The surface this antibody Fv covers is made of short helical stretches and their adjoining loops, with a polar patch on one side and, on the other, nonpolar side chains set among positive charges. It belongs to a Ner winged helix-turn-helix DNA-binding domain-containing protein from Neisseriaceae.

Target sequence: MHPEMIKAALRMAGYTLADVAREHQVGESSVRLALRRPSVSGERAIACVMKKPLHELWPDRWTTDGKRIRPRWAHLYKE

Starting design: VH: QVQLVQSGAEVKKPGASVKVSCKASGYTFTDYVMHWVRQAPGQGLEWMGYIYPKDGITKYNEKFRGKATMTSDTSASTAYMELSSLRSDDTAVYYCARLEPGRTGLAYWGQGTTVTVSS VL: DIVMTQSPSTLSASVGDRVTITCKASQDIFYYLAWYQQKPGKAPKLLISDANSLQSGVPSRFSGSGSGTEFTLTISSLQPDDFATYFCQQFVGGRLTFGQGTKLEIK

Here is the predicted structure of the unmutated complex.
């Protein structure tokens, strides 16, 4: 999903990135990083707040059953 | 090693209040929210809410809004949960707990504080 | 307002048995589910996070499976230490709710 779509969805739900970080006990920088680059902890926190499966937000980073794909192996897990 | 040590058992009359403490050690207290969970006798677990000690932000399960007040003392690394206007159905074990960072579950629990409300 | 329903409420079994406990969610929680073990007079102990991730120090006879609305906790060969009450818990949208519990008793 596009980073701006994720930020908009969080804002509509009343969540700042700081709120996401607090509730999921991850670094705020990790949450911000997940919007642009691989960040396992930030990705989990955002997806949980958005009520979305990880693979819907980042299909190149997560399998459909919620397992982490290493970035260099992402092409092996595309659906 | 993360430890959460709670205050001792309390016996109260209806209408009184009680303040349960949870002293944290083995981590930076202000960096993590503290969750509160209750368990009535013979019943399941029920999430009450959390406090973030860094800035005092709280989130309550609406069932406990107005009943429970969560505070903290950062200098003592201690979270508090106060119950007001106690009734017999407030009789329960009250736990403090902390998430494993970035995970779904509460990995660290206090030993529990039994609060008994009887006339 | 996500409701978690466990079945069975009580399960009688013998040492060495394979047992399965089921947890159903009232709406899709994907894989945002944890399992706990609780013994009388003690705090709950986290066994499994994210539906199937075993916590450090938890015996490998415990496993979790499922996604969406239906989840299972399996104990492959029941040991005397495993007689306890088991809870599932969801964590979607920043709120936690627990199943009502499954009491695992010695037969």
């Amino acid at each position: 999903m596009h980073p701006e779509m994720i930020k908009a969805a969080l804002r509509m739900a009343g969540y700042t990135l700081a709120d996401v970080a607090r509730e999921h006990q991850v670094g705020e920088s990790s949450v911000r990083l997940a919007l642009r680059r691989p960040s396992v902890s930030g990705e989990r926190a955002i997806a949980c707040v958005m009520k979305k499966p990880l693979h819907e937000l980042w299909p190149d980073r997560w399998t459909t059953d919620g397992k982490r794909i290493r970035p260099r192996w992402a092409h092996l897990y595309k659906e | 090693q993360v430890q959460l040590v709670q205050s001792g058992a309390e016996v109260k009359k209806p209408g009184a209040s009680v303040k349960v403490s949870c002293k944290a050690s083995g981590y930076t207290f202000t960096d993590y929210v503290m969750h509160w969970v209750r368990q009535a006798p013979g019943q399941g677990l029920e999430w009450m809410g959390y406090i973030y000690p860094k800035d005092g932000i709280t989130k309550y399960n609406e069932k406990f809004r107005g009943k429970a007040t969560m505070t903290s003392d950062t200098s003592a690394s201690t979270a508090y949960m106060e119950l007001s206007s106690l009734r017999s159905d407030d009789t329960a074990v009250y736990y403090c707990a902390r998430l494993e960072p970035g995970r779904t579950g509460l990995a660290y629990w206090g030993q529990g504080t039994t609060v008994t409300v009887s006339s | 307002d996500i409701v978690m329903t466990q079945s069975p409420s009580t399960l009688s079994a013998s040492v060495g048995d394979r047992v399965t406990i089921t947890c159903k969610a009232s709406q899709d929680i994907f894989y945002y589910l944890a399992w706990y073990q609780q013994k009388p007079g003690k705090a709950p102990k986290l066994l499994i996070s994210d539906a199937n991730s075993l916590q450090s120090g938890v015996p490998s006879r415990f496993s979790g499976s499922g996604s969406g609305t239906e989840f299972t906790l399996t104990i492959s060969s029941l040991q005397p230490d495993d007689f306890a009450t088991y809870f599932c818990q969801q964590f979607v949208g920043g709120r936690l709710t627990f199943g009502q519990g499954t009491k695992l008793e010695i037969k």

All structures and binding effects here are computed, not measured. Binder residues carry H: for the heavy chain or L: for the light chain, target residues have no prefix, and numbering is sequential along each chain.

At the start, the heavy chain gathers around the target's R22, E23, H24 and Q25. The light chain mainly covers R44, A47, C48 and the stretch from K51 to L54, and both chains reach Y15.

The first variant, H:Y52F with L:Y31F, yields a binder predicted to grip the target about as firmly as the starting design. In CDR-H2, phenylalanine lies against R22 just as tyrosine does, suggesting that the hydroxyl matters little there. In CDR-L1, L:Y31 touches P53, L54 and G66 and hydrogen-bonds to the L54 backbone, whereas L:F31, unable to make that bond, rests on R44 and L54. Neither edit is kept.

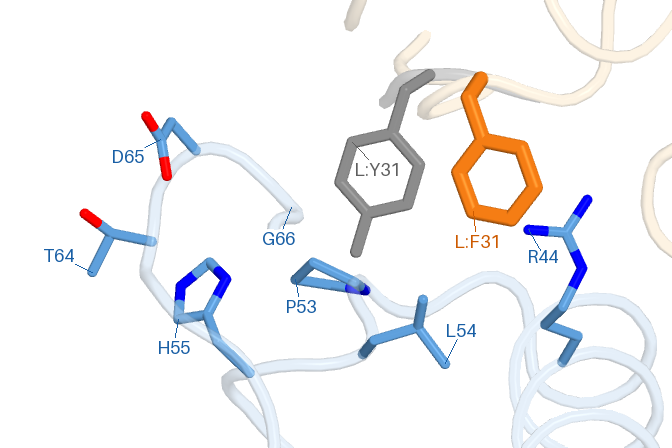
L:Y31F near R44, P53, L54 and G66, with the old side chain gray, the new one orange and target residues blue. Here and below, any dashes link polar atoms that lie close in one sampled model; only those that persist from model to model count as bonds in the text.

The next edit is L:G94R, and the computed verdict is roughly neutral for binding. This CDR-L3 glycine only grazes Y15 and E23, while arginine leans on Y15 and forms a salt bridge with E23. However, it also approaches the positive R22, H:K59 loses its own bridge to E23, and L:G93 loses its hydrogen bond to Y15. The gains and losses plausibly cancel, and the starting design stays.

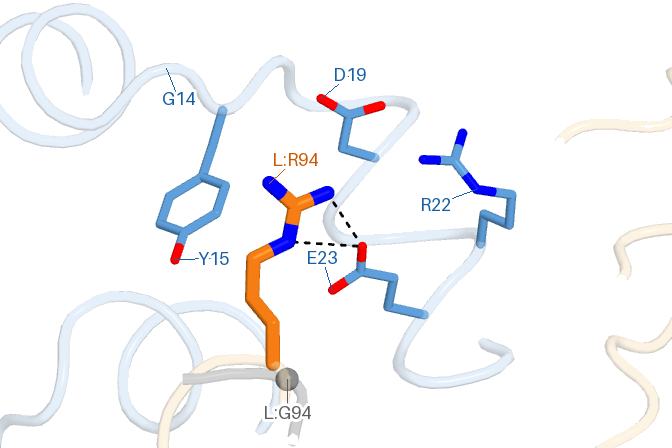
L:G94R beside Y15, R22 and E23.

Once H:Y50A and L:V92A are introduced, the binder is predicted to hold the target far more loosely. H:Y50 in CDR-H2 hydrogen-bonds to R22 and E23, and L:V92 in CDR-L3 sits against K51. Alanine is probably too short for either job, but the variant has no reliable modelled placement, and the two effects cannot be separated. Both edits are dropped.

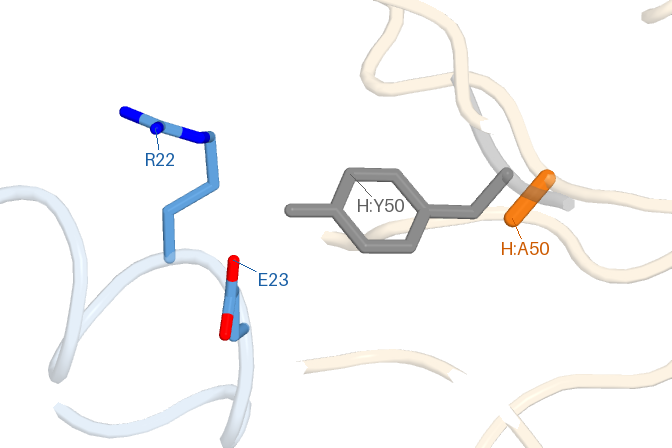
H:Y50A with R22 and E23.

With H:G105S, predicted binding is enhanced. Neither glycine nor serine at this CDR-H3 position keeps a steady contact with the target. Elsewhere, L:F91 comes to rest on E23 and L:G93 loses its hydrogen bond to Y15. Serine may restrict a flexible loop, but the contacts do not clearly explain the gain. This variant becomes the best design so far.

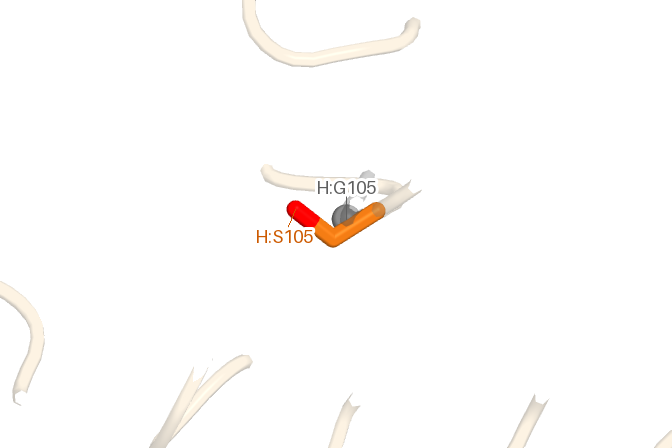
H:G105S, with no target residue near enough to be drawn.

The thing to know about L:Y31E is that it strengthens the modelled interaction. The tyrosine's contacts with P53, L54 and G66 give way to a salt bridge with R44, while L:Y32 settles against R44 and L:V92 against C48. R44 already pairs with L:D50 but also has the positive H:R103 nearby, so additional negative charge probably suits this spot. The edit is carried forward.

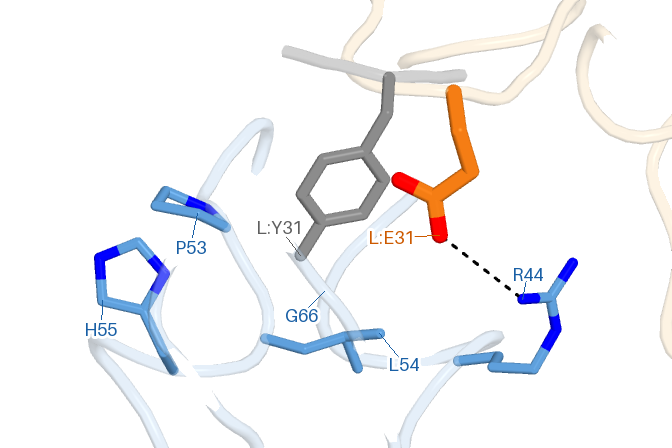
L:Y31E among R44, P53, L54 and G66.

The predicted grip of the variant combining H:D31G and L:Y32F tightens. In CDR-H1, the aspartate has no lasting target contact, and glycine merely brushes Q25. In CDR-L1, phenylalanine lies on R44 and C48 as tyrosine does. A less polar ring may suit that patch, but such similar contacts leave the cause, and the responsible edit, uncertain. Both edits join the best design so far.

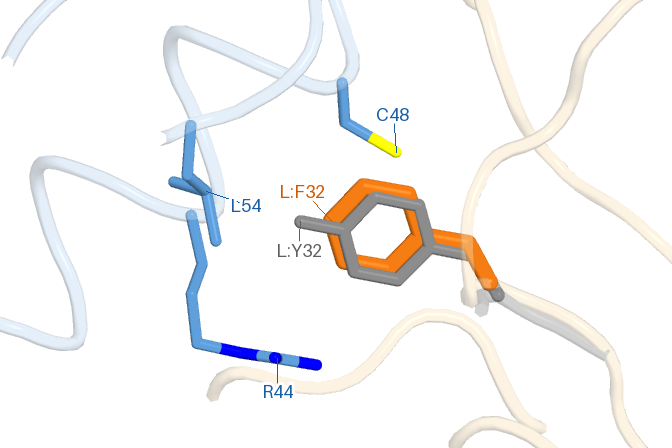
L:Y32F next to R44, C48 and L54.

Pairing H:Y50Q with H:P101Y yields a binder expected to grip far less firmly than the best design so far. Beforehand, H:Y50 both presses on E23 and hydrogen-bonds to it, while H:P101 in CDR-H3 hardly reaches Q25. Afterward, no dependable complex emerges. Losing the tyrosine ring could be costly, as could exchanging a loop-shaping proline for a bulky residue. Neither edit is retained.

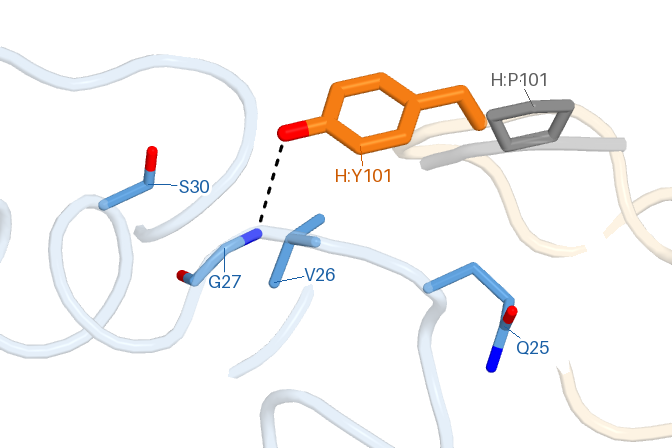
H:P101Y near Q25, V26, G27 and S30.

For H:K59I, the computed verdict is destabilizing for binding. This CDR-H2 lysine hydrogen-bonds to Y15 and forms a salt bridge with E23. Isoleucine, shorter and uncharged, makes no consistent contact. Because the edit comes alone, the loss of those polar links is the likely cause, and lysine stays.

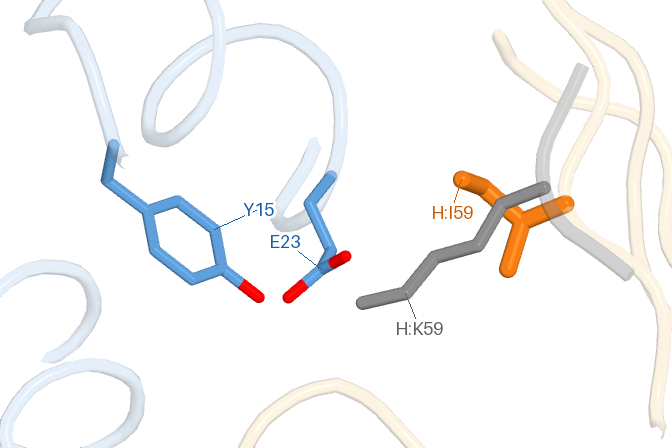
H:K59I with Y15 and E23.

Once H:V33N, H:I57V and L:E31Y are made together, the modelled binder holds the target much more loosely. H:N33 keeps valine's contact with R22 and its backbone hydrogen bond to Q25, and adds a bond to the R22 backbone. The shorter H:V57 nearly loses touch with R22. L:Y31 contacts L54 but replaces the R44 salt bridge with a hydrogen bond. Undoing the earlier glutamate gain probably contributes, though the heavy-chain edits may too. All are discarded.

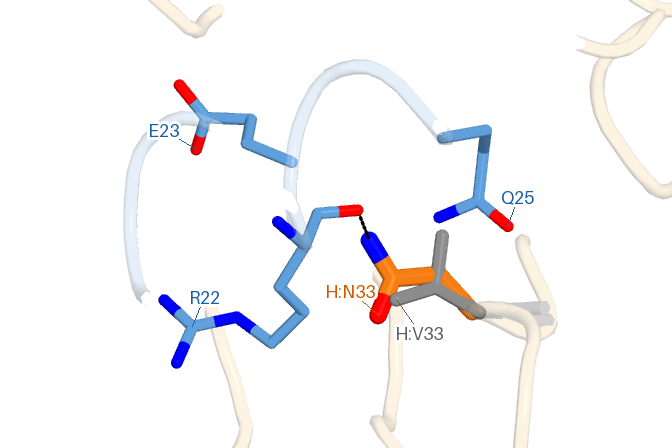
H:V33N alongside R22, E23 and Q25.

In the variant with H:G31T and L:F30W, predicted binding is diminished. Threonine skims Q25 as glycine does, and tryptophan covers the same K51, K52 and P53 as phenylalanine. H:R103 is no longer close to R44, which would ordinarily ease repulsion, so the contacts do not account for the decline. The best design so far is unchanged.

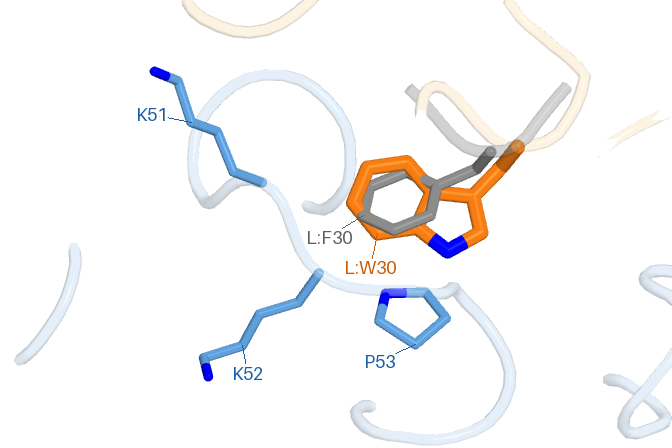
L:F30W against K51, K52 and P53.

The thing to know about combining H:V33T, H:L99V and L:F30H is that it greatly weakens the predicted interaction. Before the edits, H:V33 rests on R22, H:L99 on Q25, and L:F30 on the loop from K51 to P53. The variant cannot be placed with confidence, so its contacts are unknown. Each edit makes a nonpolar side chain smaller or more polar, which may erode packing against the carbon-rich parts of these target residues. None is kept.

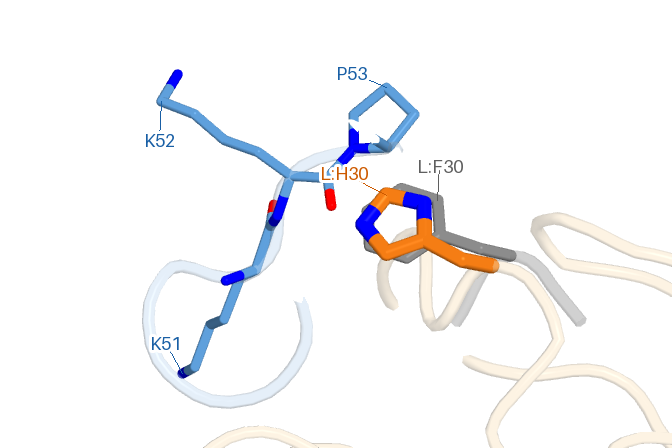
L:F30H with K51, K52 and P53.

With H:Y32N, L:I29V and L:F32W, the computed grip tightens. H:N32 maintains tyrosine's contact with Q25, and neighboring H:V33 now lies against Q25 too. Neither L:I29 nor L:V29 steadily touches the target. L:W32 keeps the phenylalanine's contacts with R44 and C48 and extends to A47 and L54. Broader nonpolar coverage by the larger ring is an appealing explanation, although no variant isolates it. All three edits are carried forward.

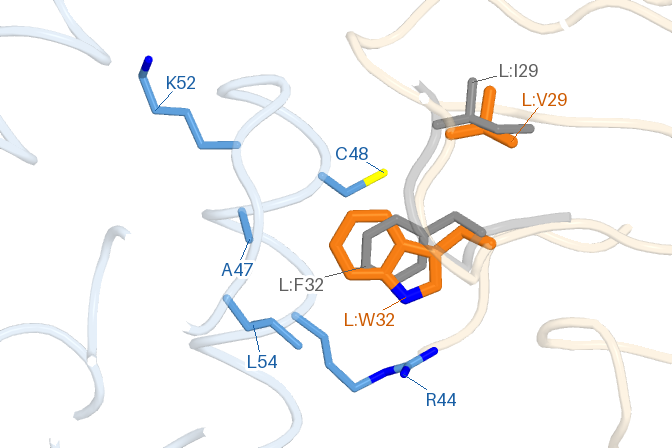
L:F32W and L:I29V, shown with R44, A47, C48, K52 and L54.

Making H:G102H, H:R103W and L:W32D yields a binder predicted to grip far less firmly, with no trustworthy bound arrangement. In the best design so far, the H:G102 backbone hydrogen-bonds to the backbones of H24 and Q25, a close approach that a side chain might obstruct. Tryptophan at H:103 removes a positive charge near R44 but adds bulk, and aspartate at L:32 removes the ring covering A47, C48 and L54. Any of these could matter, and all are set aside.

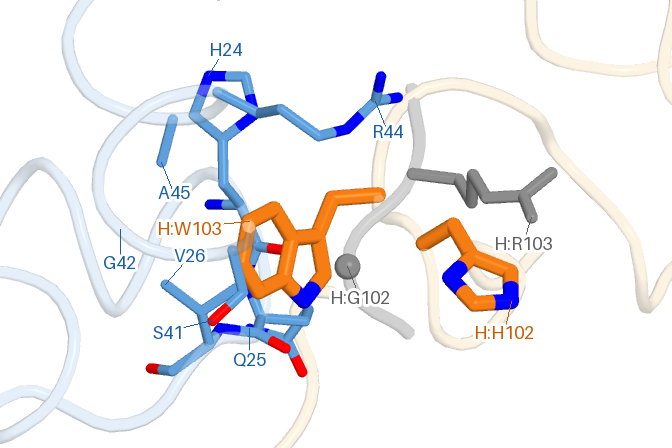
H:G102H and H:R103W laid onto the earlier design's pose, near H24, Q25 and R44.

For H:Y50Q alone, the computed verdict is strongly destabilizing for binding. Tyrosine lies against E23 and hydrogen-bonds to it, whereas glutamine scarcely reaches it, and L:F91 loses its E23 contact as well. Glutamine can form hydrogen bonds, so the ring's reach and rigidity seem to be what is missing. This edit could suffice to explain the earlier loss alongside H:P101Y, leaving the effect of that proline edit unknown. Tyrosine stays.

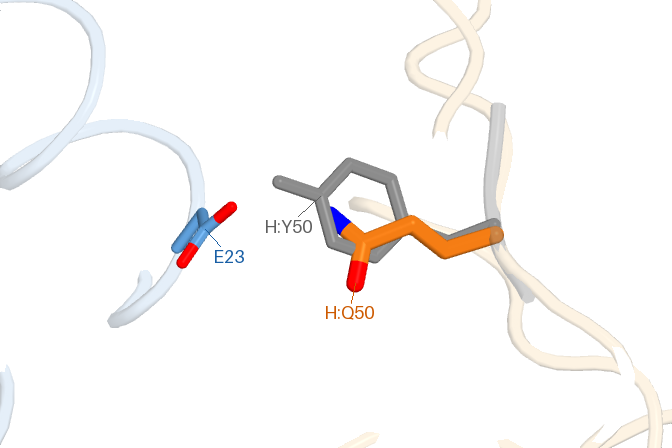
H:Y50Q beside E23.

Once L:G94E is introduced, the binder is expected to hold the target far more loosely. Glycine lightly touches Y15 and E23, and glutamate only grazes Y15. Although H:Y50 gains a hydrogen bond to R22, CDR-L3 loses the contacts of L:F91 with E23 and L:V92 with K51, plus the backbone bond from L:G93 to C48. Since arginine is tolerated here in the starting design, repulsion from E23 is a likelier cause than size alone. The edit is dropped.

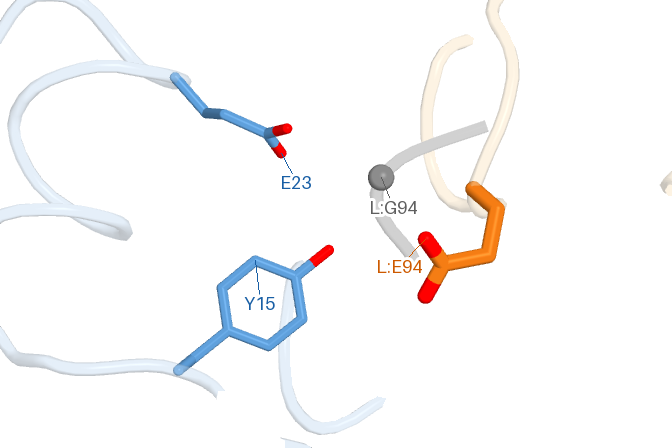
L:G94E near Y15 and E23.

The best design overall carries H:D31G, H:Y32N, H:G105S, L:I29V, L:Y31E and L:Y32W, the last reached by way of phenylalanine. It is predicted to bind far better than the starting design, with moderate confidence in the modelled interface.

Final design: VH: QVQLVQSGAEVKKPGASVKVSCKASGYTFTGNVMHWVRQAPGQGLEWMGYIYPKDGITKYNEKFRGKATMTSDTSASTAYMELSSLRSDDTAVYYCARLEPGRTSLAYWGQGTTVTVSS VL: DIVMTQSPSTLSASVGDRVTITCKASQDVFEWLAWYQQKPGKAPKLLISDANSLQSGVPSRFSGSGSGTEFTLTISSLQPDDFATYFCQQFVGGRLTFGQGTKLEIK

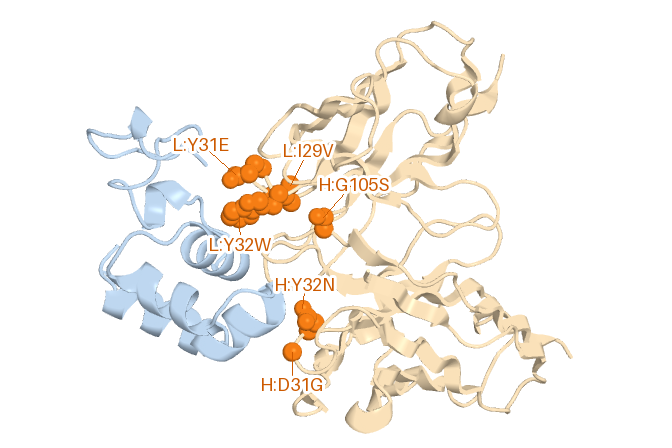
The whole final complex, with the target pale blue, the binder pale orange and side chains that differ from the start as orange spheres.

On the polar side of this target, the predictions favor tyrosine at H:50 and lysine at H:59 to engage E23, each supported by an edit made alone. Around them, the model places H:V33 and an aromatic ring at H:52 against R22, H:V33 and H:L99 against Q25, and the H:G102 backbone against H24 and Q25. Serine is preferred to glycine at H:105, despite making no steady contact.

On the other side, the predictions favor acidic residues facing R44, with glutamate at L:31 joining L:D50. They also favor a large aromatic ring at L:32 over A47, C48 and L54, and phenylalanine at L:30 along K51 to P53, though these preferences rest on combined edits. L:V92 and the L:G93 backbone complete the contact around C48.

The clearest things to avoid are removing the H:50 ring, replacing the H:59 lysine with a nonpolar residue, and putting negative charge at L:94 near E23. More tentatively, the predictions favor keeping glycine at H:102 and preserving the size and nonpolar character of H:V33, H:L99 and L:F30.